Scientist: A phenylalanine sits exposed on a strand of our target, a BclA C-terminal domain-containing protein from Eubacteriales, with a tyrosine and an arginine nearby. The binder is an antibody Fv.

The target sequence: MANGTQITLKPGYYLVSYHVSVYLRSAGFMQVTPSYNGAPHLELGIYSRTSEASTVGGSNTIVISVPSDTNFTLTYNSNAMSVEGAATVSVVKLQA

The starting Fv: VH: QVQLLQGGAGLLKPSETLSLTCAVYGGSSYPVYWSWIRQPPGKGLEWIGEIDPYGYTLYNPSLESRISISVDTSKNQVFLRVRFVTAADTAVYFCSGKLQGSDSSSQLDIWGQGTMVTVSS VL: DIVMTQSPLSLPVTPGEPASISCRSSQSLSFRDRNGGPVWYLQKPGQAPHLLIYLDNKRASGVPGRFSGSGSGTDFTLKISRVEVEDVGVYYCMQTLKLPKTFGQGTKLEIK

In silico complex, binder last:
């Protein structure tokens, strides 16, 4: 799973939905953190842990306000080696 | 730049509890997870265990009954305790971590300076 | 536990010449057709270890291009194409496939 999915957003309001899954090769966790408006938003992230080799994953849907141009990124972190990573990001600009 | 600074007592008697600290400084974020690794004098490296910011731990089974690792994210500090020490616990103890956003594929990419711990006979 | 065995344990070299360090695992490090090769660390004299190679042959930030990793299954090699005086220290391979994470016993590289 590569870090750094990046989507450039113009000012406005957006519904953003993201889903991530990976197979962890041992006990451990994955942590996926959205960043936008110049900061990471840990409280909006996905955290998933397993006690043995297994698939972990999750999704979240958020509404964000973008006051000026920003990059929306997802950063993946883990303490275990992973395989079979999948990620999707959907962005819908909302009517002001 | 993010750095790890270690602290704690270095000279112990058998049966005492080893207590070490590891503080994160010099940056705006904390590691994705922390690990403790030790190195007896003149010998190789041994993984002790690790902890994430939510307090979940993984321990080396050989030490599991005697160790605890904890984290205080409000102070960016990680702690190691080893109970009932013996001479076999004499080693340099390192804390290490993986930086947020680094491209090291879950591997430890920052290390503290190490703390020499001696257990007297 | 997965045992990581390094050879040689001591490796004297002349600057400018190549060096090769072997690491053998007691179990295959391959997983689902992917090579899960070891991580390599260098511990220079008096210092903490630092990350050298991960994901088989990716170099960590600041690691010179003369370092490369290779191997699969149970047999892995770290190569230095032209040893520099600054490369002295102890090289460790480490597996992270199964817990506990384990290191090789180390290979001390020194200048003849």
């Amino acid at each position: 799973m590569a870090n750094g999915t990046q989507i450039t957003l113009k000012p406005g309001y957006y519904l953003v939905s993201y889903h991530v899954s990976v197979y962890l090769r041992s006990a451990g966790f994955m942590q996926v953190t959205p960043s936008y408006n110049g900061a990471p938003h840990l409280e909006l992230g996905i955290y998933s842990r397993t006690s043995e080799a297994s698939t972990v994953g999750g999704s979240n849907t958020i509404v964000i306000s973008v006051p000026s141009d920003t990059n929306f990124t997802l950063t993946y972190n883990s303490n275990a080696m992973s395989v079979e990573g999948a990620a999707t990001v959907s962005v819908v600009k909302l009517q002001a | 730049q993010v750095q790890l600074l270690q602290g704690g007592a270095g000279l112990l008697k058998p049966s005492e509890t080893l207590s070490l600290t590891c503080a994160v400084y010099g940056g705006s974020s904390y590691p994705v997870y922390w690990s403790w690794i030790r190195q007896p004098p003149g010998k190789g490296l041994e993984w002790i265990g690790e902890i994430d910011p939510y307090g979940y731990t993984l321990y080396n089974p050989s030490l599991e009954s005697r160790i605890s690792i904890s984290v205080d994210t409000s102070k960016n500090q990680v702690f190691l305790r080893v109970r009932f020490v013996t001479a076999a616990d004499t080693a340099v103890y390192f804390c290490s971590g993986k930086l947020q956003g680094s491209d090291s594929s879950s591997q430890l990419d920052i290390w503290g300076q190490g703390t020499m711990v001696t257990v007297s006979s | 536990d997965i045992v990581m065995t390094q050879s040689p344990l001591s490796l004297p070299v002349t600057p400018g010449e190549p060096a090769s360090i072997s690491c053998r695992s007691s179990q295959s490090l391959s997983f689902r057709d992917r090579n899960g090769g070891p991580v390599w660390y260098l511990q220079k004299p008096g210092q903490a270890p630092h990350l050298l190679i991960y994901l088989d042959n990716k170099r960590a930030s600041g690691v010179p291009g003369r370092f490369s990793g290779s191997g699969s299954g149970t047999d892995f090699t770290l190569k230095i194409s032209r040893v520099e005086v600054e490369d002295v220290g102890v090289y460790y391979c480490m597996q992270t496939l199964k817990l506990p994470k384990t290191f090789g016993q180390g290979t001390k590289l020194e200048i003849k």

How does the antibody meet that ring?

Colleague: Heavy-chain loops surround it, Phe29, and reach Tyr47, Arg49, Asn77 and Asn79, while the light chain covers Arg25 and Val83. Antibody residues carry HC or LC, numbered sequentially along each chain; unmarked residues are the target's. Every structure and outcome here is a model's prediction, not an experimental finding.

Scientist: What does HC Y30T+V32I+Y33H do to the starting design?

Colleague: It ranks lower, with no reliable placement. In CDR-H1, HC Val32 and HC Tyr33 originally flank Phe29, and HC Tyr30 grazes Leu42. Reshaping that pair may spoil the fit around the ring.

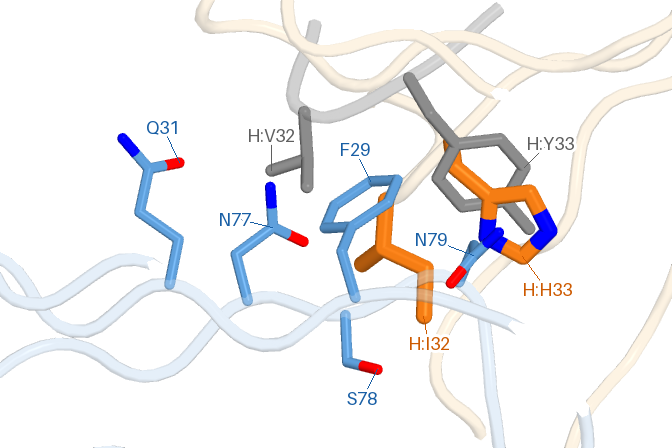
HC Y33H and V32I near Phe29, Asn77 and Asn79, with old side chains gray, new ones orange and target residues blue. Throughout, dashed lines are the polar contacts of just the one model drawn; the discussion ignores those that don't recur across predictions.

Scientist: And HC D52G+S106D with LC L29Y+L99F?

Colleague: That scores below the start, and its pose is uncertain. Glycine cannot keep the hydrogen bond to Tyr47 or salt bridge to Arg49 made by HC Asp52 in CDR-H2. HC Ser106 in CDR-H3 bonds to the backbone of Ser78 and Ala80, where a charge may fit poorly.

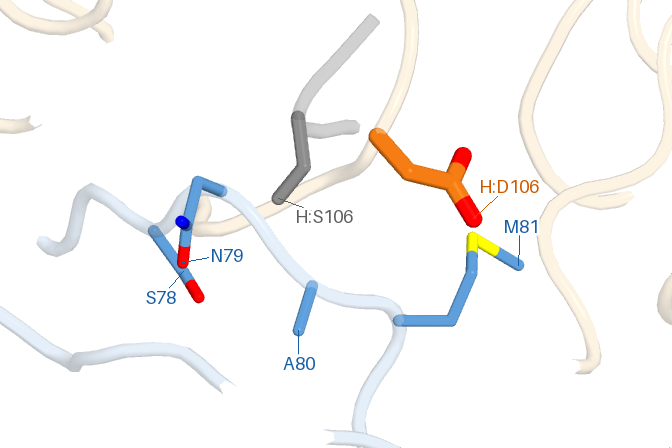
HC S106D, laid onto the earlier design's pose, beside Ser78, Asn79 and Ala80.

Scientist: How about HC V32L+S106Y with LC F31T?

Colleague: It is predicted to bind worse, without a dependable pose. Larger side chains could crowd Phe29 and Asn79, while threonine removes the CDR-L1 ring lying against Tyr23, Arg25 and Val83.

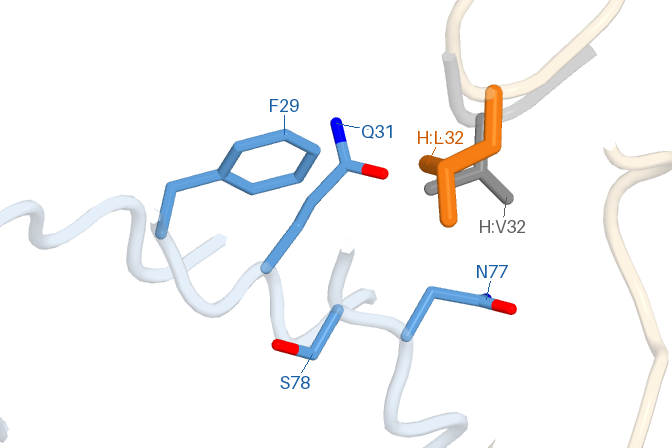
HC V32L near Phe29 and Asn77.

Scientist: What about LC L29Q+F31D?

Colleague: It ranks about level, so the start remains the incumbent. The backbone bond from LC Leu29 to Arg25 goes, and LC Asp31 only brushes Tyr23 and Arg25. Apparently this edge tolerates losing the ring.

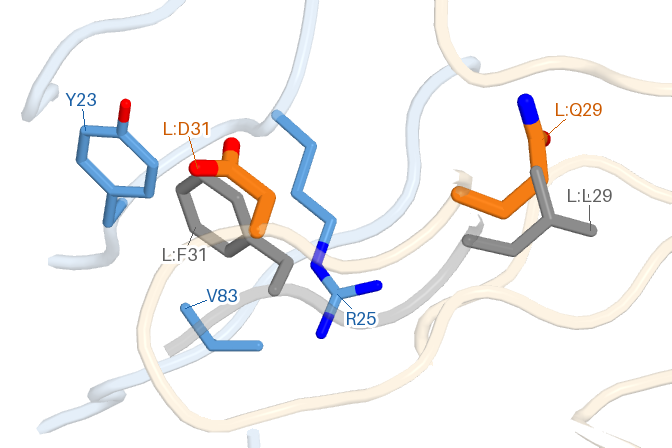
LC F31D and L29Q near Tyr23, Arg25 and Val83.

Scientist: And HC K98N+G101P with LC R32Y+R34I?

Colleague: That is predicted to destabilize the complex, leaving the pose unresolved. HC Lys98 originally bonds to Asn77, LC Arg32 pairs with Glu84, and LC Arg34 rests on Val83. Losing those side chains could matter, as could stiffening CDR-H3 with proline.

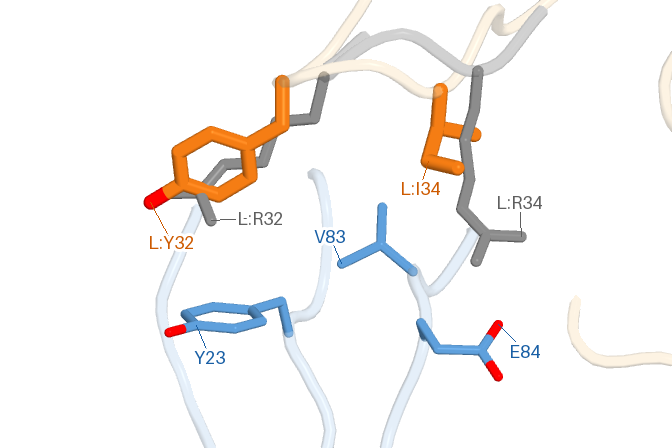
LC R32Y and R34I near Tyr23, Val83 and Glu84.

Scientist: What happens with HC Y54K+L58Y+Q107R and LC S30T?

Colleague: It scores above the start and becomes the incumbent. In CDR-H2, HC Leu58 meets only Ala27; tyrosine also covers Gly28 and hydrogen-bonds to Arg49, though HC Asp52 loses its salt bridge there. HC Lys54 keeps the Tyr47 contact, and HC Pro53 now meets Phe29 and Gln31. HC Arg107 and LC Thr30 make no lasting contact. The tyrosine's reach is a plausible cause, but this step doesn't isolate it.

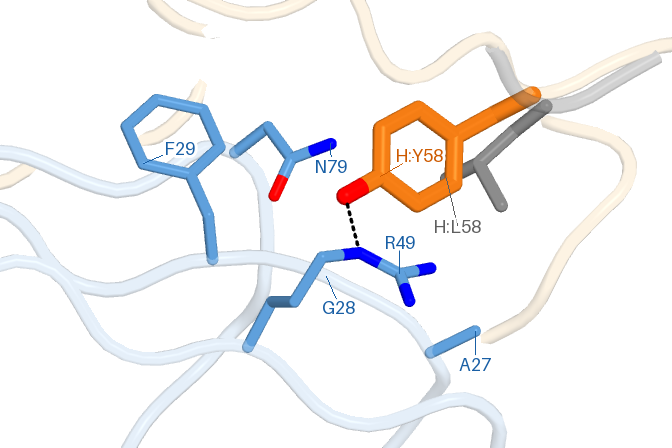
HC L58Y beside Ala27, Gly28 and Arg49.

Scientist: From there, HC Y58F with LC G36N+K98R?

Colleague: It ranks far lower, with no trustworthy pose. Phenylalanine lacks the hydroxyl available to bond with Arg49. However, LC Gly36 and LC Lys98 skim Met81 and Ser26, and enlarging them could also interfere.

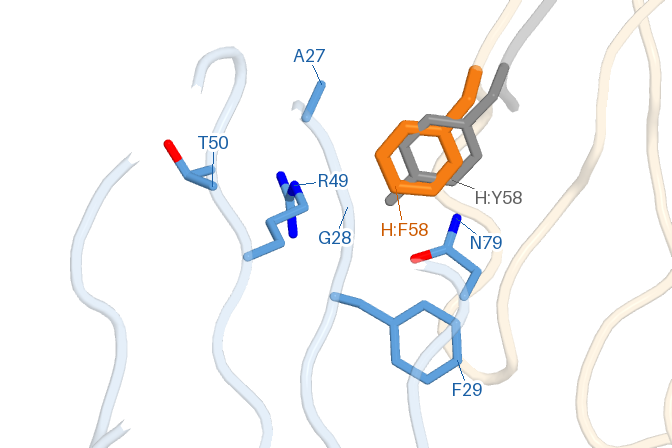
HC Y58F near Ala27, Gly28 and Arg49.

Scientist: What of HC K98F+S104F?

Colleague: It is predicted to bind much worse, and the Fv has no clear placement. In the incumbent, HC Lys98 lightly touches Asn77 and Ser78, and HC Ser104 sits against Tyr76. There may be no room for these rings in CDR-H3.

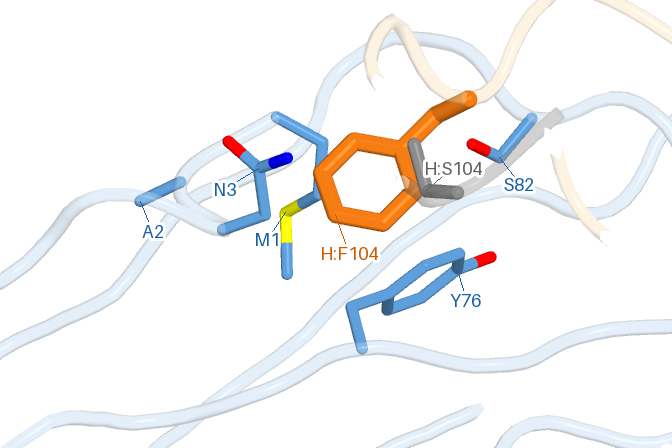
HC S104F near Asn3, Tyr76 and Ser82.

Scientist: And HC Y56W+Y58L?

Colleague: The pair scores below the incumbent. HC Trp56 keeps Arg49 but trades Tyr47 for Gly28 and Thr50. HC Leu58 retreats to Ala27, losing the Arg49 bond, and HC Pro53 leaves Phe29 and Gln31. The bigger ring apparently doesn't compensate.

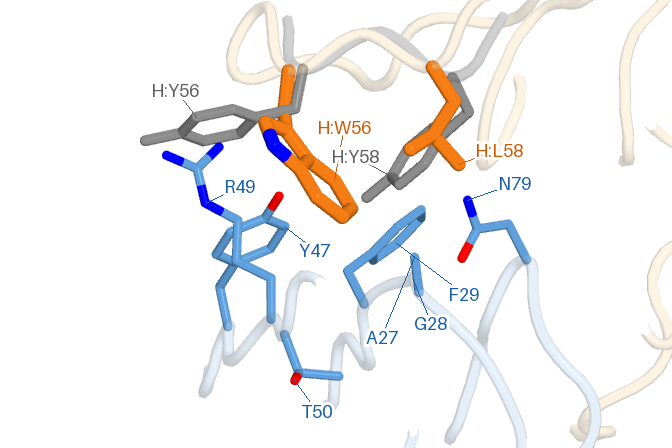
HC Y56W and Y58L near Ala27, Gly28, Tyr47 and Arg49.

Scientist: How does HC D103G with LC R34S fare?

Colleague: It is predicted to stabilize the complex, and both replacements carry forward. HC Asp103 only grazes Tyr76 and Asn77, whereas glycine makes a backbone hydrogen bond to Asn3, and HC Ser106 settles against Asn79. Glycine's flexibility may let CDR-H3 fit closer. LC Ser34 brushes Val83 just as arginine does, though it could still contribute.

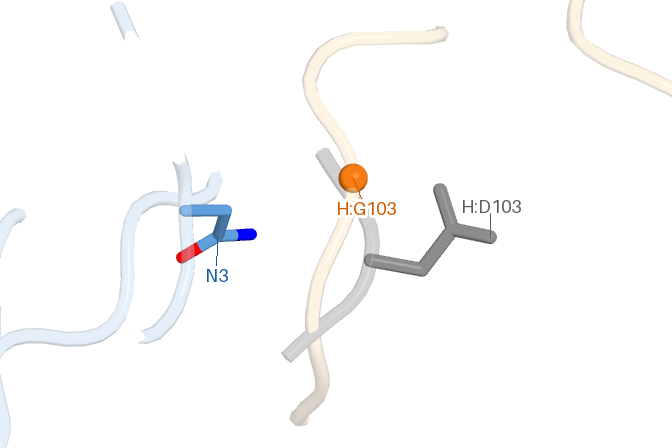
HC D103G beside Asn3.

Scientist: Then HC Y56F+Y58R+S104R?

Colleague: That scores far below the new incumbent. HC Phe56 and HC Arg104 keep their predecessors' contacts with Arg49 and Tyr76. HC Arg58 bonds to the backbone of Ala27 and Asn79 but gives up Gly28 and Arg49, and HC Lys98 and HC Gln100 lose their Asn77 bonds. Positive charge near Arg49 may be unwelcome.

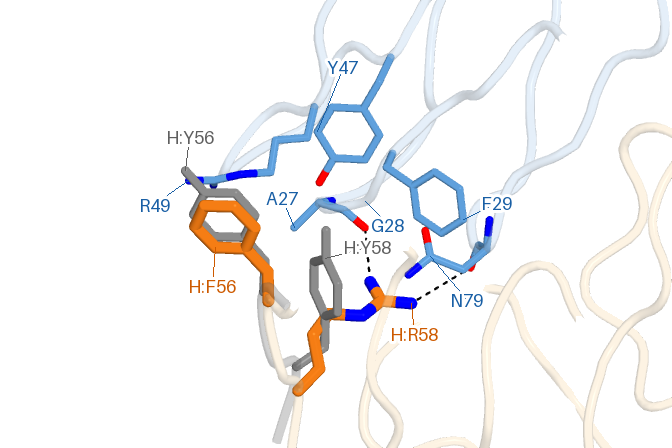
HC Y58R and Y56F near Ala27, Arg49 and Asn79.

Scientist: What about HC K54W with LC K101S?

Colleague: It ranks much lower, and the pose is unsettled. Tryptophan may be too bulky where HC Lys54 lies along Tyr47. Serine is probably too short to reach the Asn79 backbone as LC Lys101 does from CDR-L3.

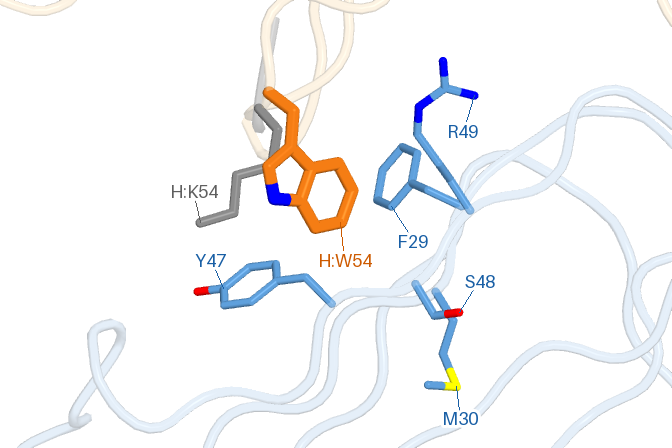
HC K54W near Phe29, Tyr47 and Arg49.

Scientist: And HC Y33N+L99Q?

Colleague: It is predicted to bind worse. HC Tyr33 spans Phe29, Ser78 and Asn79; the smaller asparagine retains only Phe29. HC Gln99 skims Asn77 just as leucine does, so the lost aromatic surface is the likelier cause.

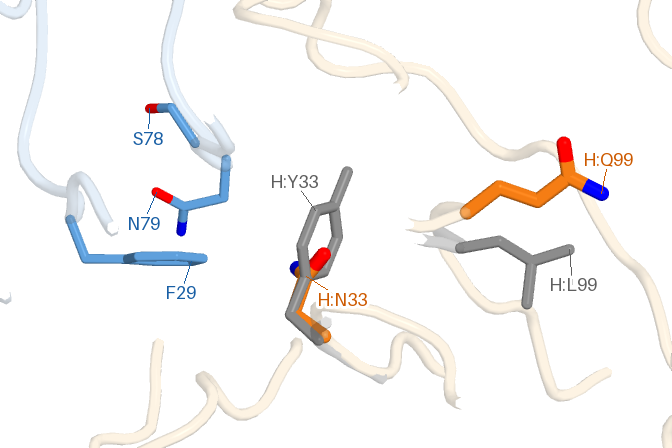
HC Y33N and L99Q near Phe29, Ser78 and Asn79.

Scientist: What comes of HC Y56S+S104R with LC L29G+S34F?

Colleague: It scores well below the incumbent. HC Ser56 adds a bond to Arg49, HC Arg104 extends to Met81 and Ser82, and LC Phe34 meets Met81, while LC Gly29 stays marginal. Yet HC Val32 leaves Phe29 and HC Ser106 loosens from Asn79. Gains at the rim seem to cost the center.

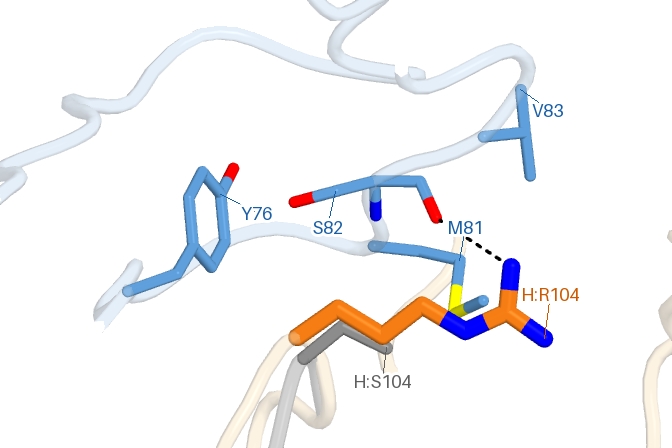
HC S104R near Tyr76, Met81 and Ser82.

Scientist: And HC S102Y with LC F31Y+R32K?

Colleague: It is predicted to bind better and takes over as incumbent. HC Ser102 touches Asn3; tyrosine instead lies against Pro40, a good partner for an aromatic ring. HC Tyr30 gains Thr33 and Pro40, and HC Gln100 gains Thr75. LC Tyr31 keeps Arg25 and Val83, and LC Lys32, like the arginine, has no stable partner. Broader packing may outweigh the lost bonds from HC Tyr58 to Arg49 and HC Lys98 to Asn77.

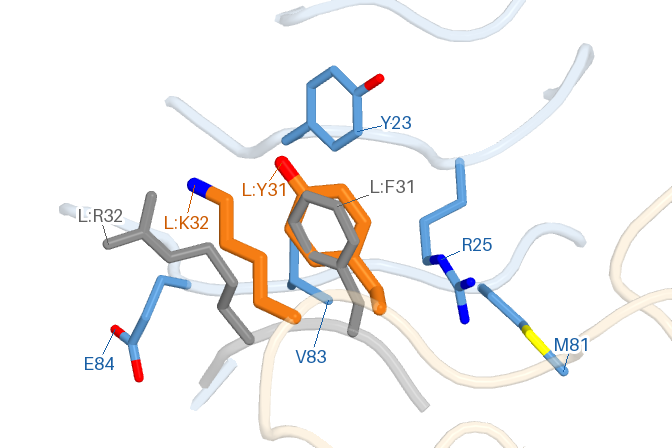
LC F31Y and R32K near Arg25, Val83 and Glu84.

Scientist: How about LC G36D+K101R?

Colleague: The pair ranks lower. LC Asp36 in CDR-L1 forms a salt bridge with Arg25 and presses on Met81, and LC Arg101 keeps the Asn79 backbone bond. But HC Tyr30 loses Thr33, Pro40 and Leu42, perhaps because the Fv shifts.

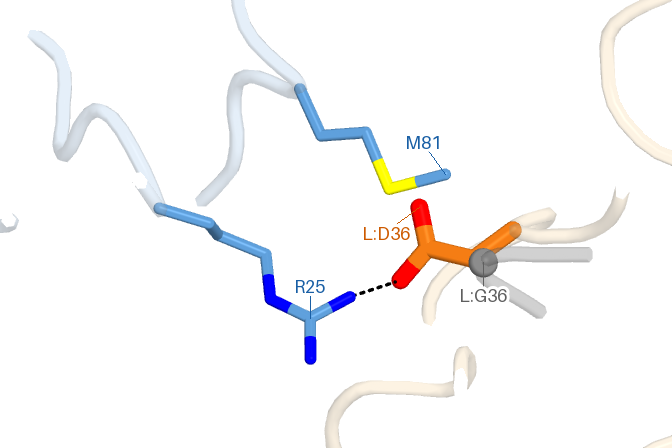
LC G36D beside Arg25 and Met81.

Scientist: And HC Y30D+D52E with LC G36I?

Colleague: That is predicted to destabilize the complex considerably. HC Asp30 abandons the tyrosine's patch on Thr33, Pro40 and Leu42, largely nonpolar surface that suits a carboxylate poorly. HC Glu52 preserves the Phe29 and Tyr47 contacts. LC Ile36 meets Met81, but LC Leu55 loses it, and HC Gln100 loses its Asn77 bond.

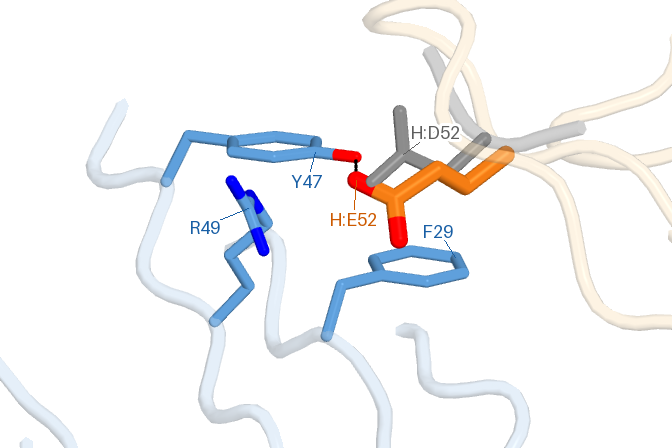
HC D52E near Phe29, Tyr47 and Arg49.

Scientist: What does HC P53N with LC G36D do?

Colleague: It scores below the incumbent. HC Asn53 swaps proline's packing against Phe29 for a bond to Gln31. LC Asp36 again pairs with Arg25, and HC Tyr30 again loses its patch. That recurrence suggests the aspartate is involved, though it never appears alone.

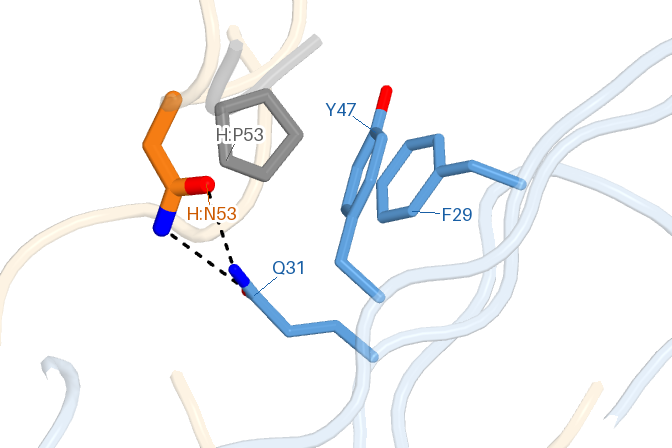
HC P53N near Phe29 and Gln31.

Scientist: Which design comes out best overall?

Colleague: The one carrying HC Y54K+L58Y+S102Y+D103G+Q107R and LC S30T+F31Y+R32K+R34S. It ranks far higher than the start, with a confidently predicted interface.

Its sequence: VH: QVQLLQGGAGLLKPSETLSLTCAVYGGSSYPVYWSWIRQPPGKGLEWIGEIDPKGYTYYNPSLESRISISVDTSKNQVFLRVRFVTAADTAVYFCSGKLQGYGSSSRLDIWGQGTMVTVSS VL: DIVMTQSPLSLPVTPGEPASISCRSSQSLTYKDSNGGPVWYLQKPGQAPHLLIYLDNKRASGVPGRFSGSGSGTDFTLKISRVEVEDVGVYYCMQTLKLPKTFGQGTKLEIK

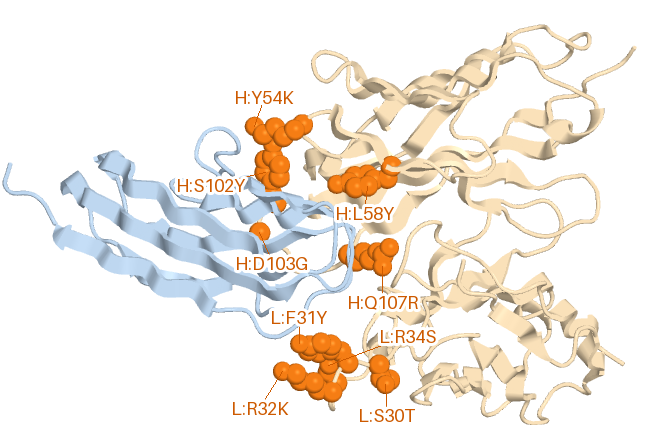
The whole final complex, with the target pale blue, the binder pale orange and side chains that differ from the start as orange spheres.

Scientist: So what does this target want from a binder?

Colleague: The replacements come in groups, so individual roles are inferred. The predictions favor enclosing Phe29 with compact HC Val32 and HC Pro53 and aromatic HC Tyr33. They favor tyrosines at HC 30 and 102 against Pro40, at HC 56 against Arg49, and at HC 58 over Ala27 and Gly28, with a flexible glycine at HC 103. Polar partners complete the site: HC Asp52 for Tyr47, HC Gln100 for Asn77, and HC Glu50 and LC Lys101 for Asn79. LC Tyr31 and LC Leu97 cover Arg25, although the ring seems less essential.

They disfavor bulk at HC 104, replacing LC Gly36, and shrinking HC Tyr30 or HC Tyr33. Above all, avoid gaining a salt bridge or rim contact at the expense of packing around Phe29 and Pro40.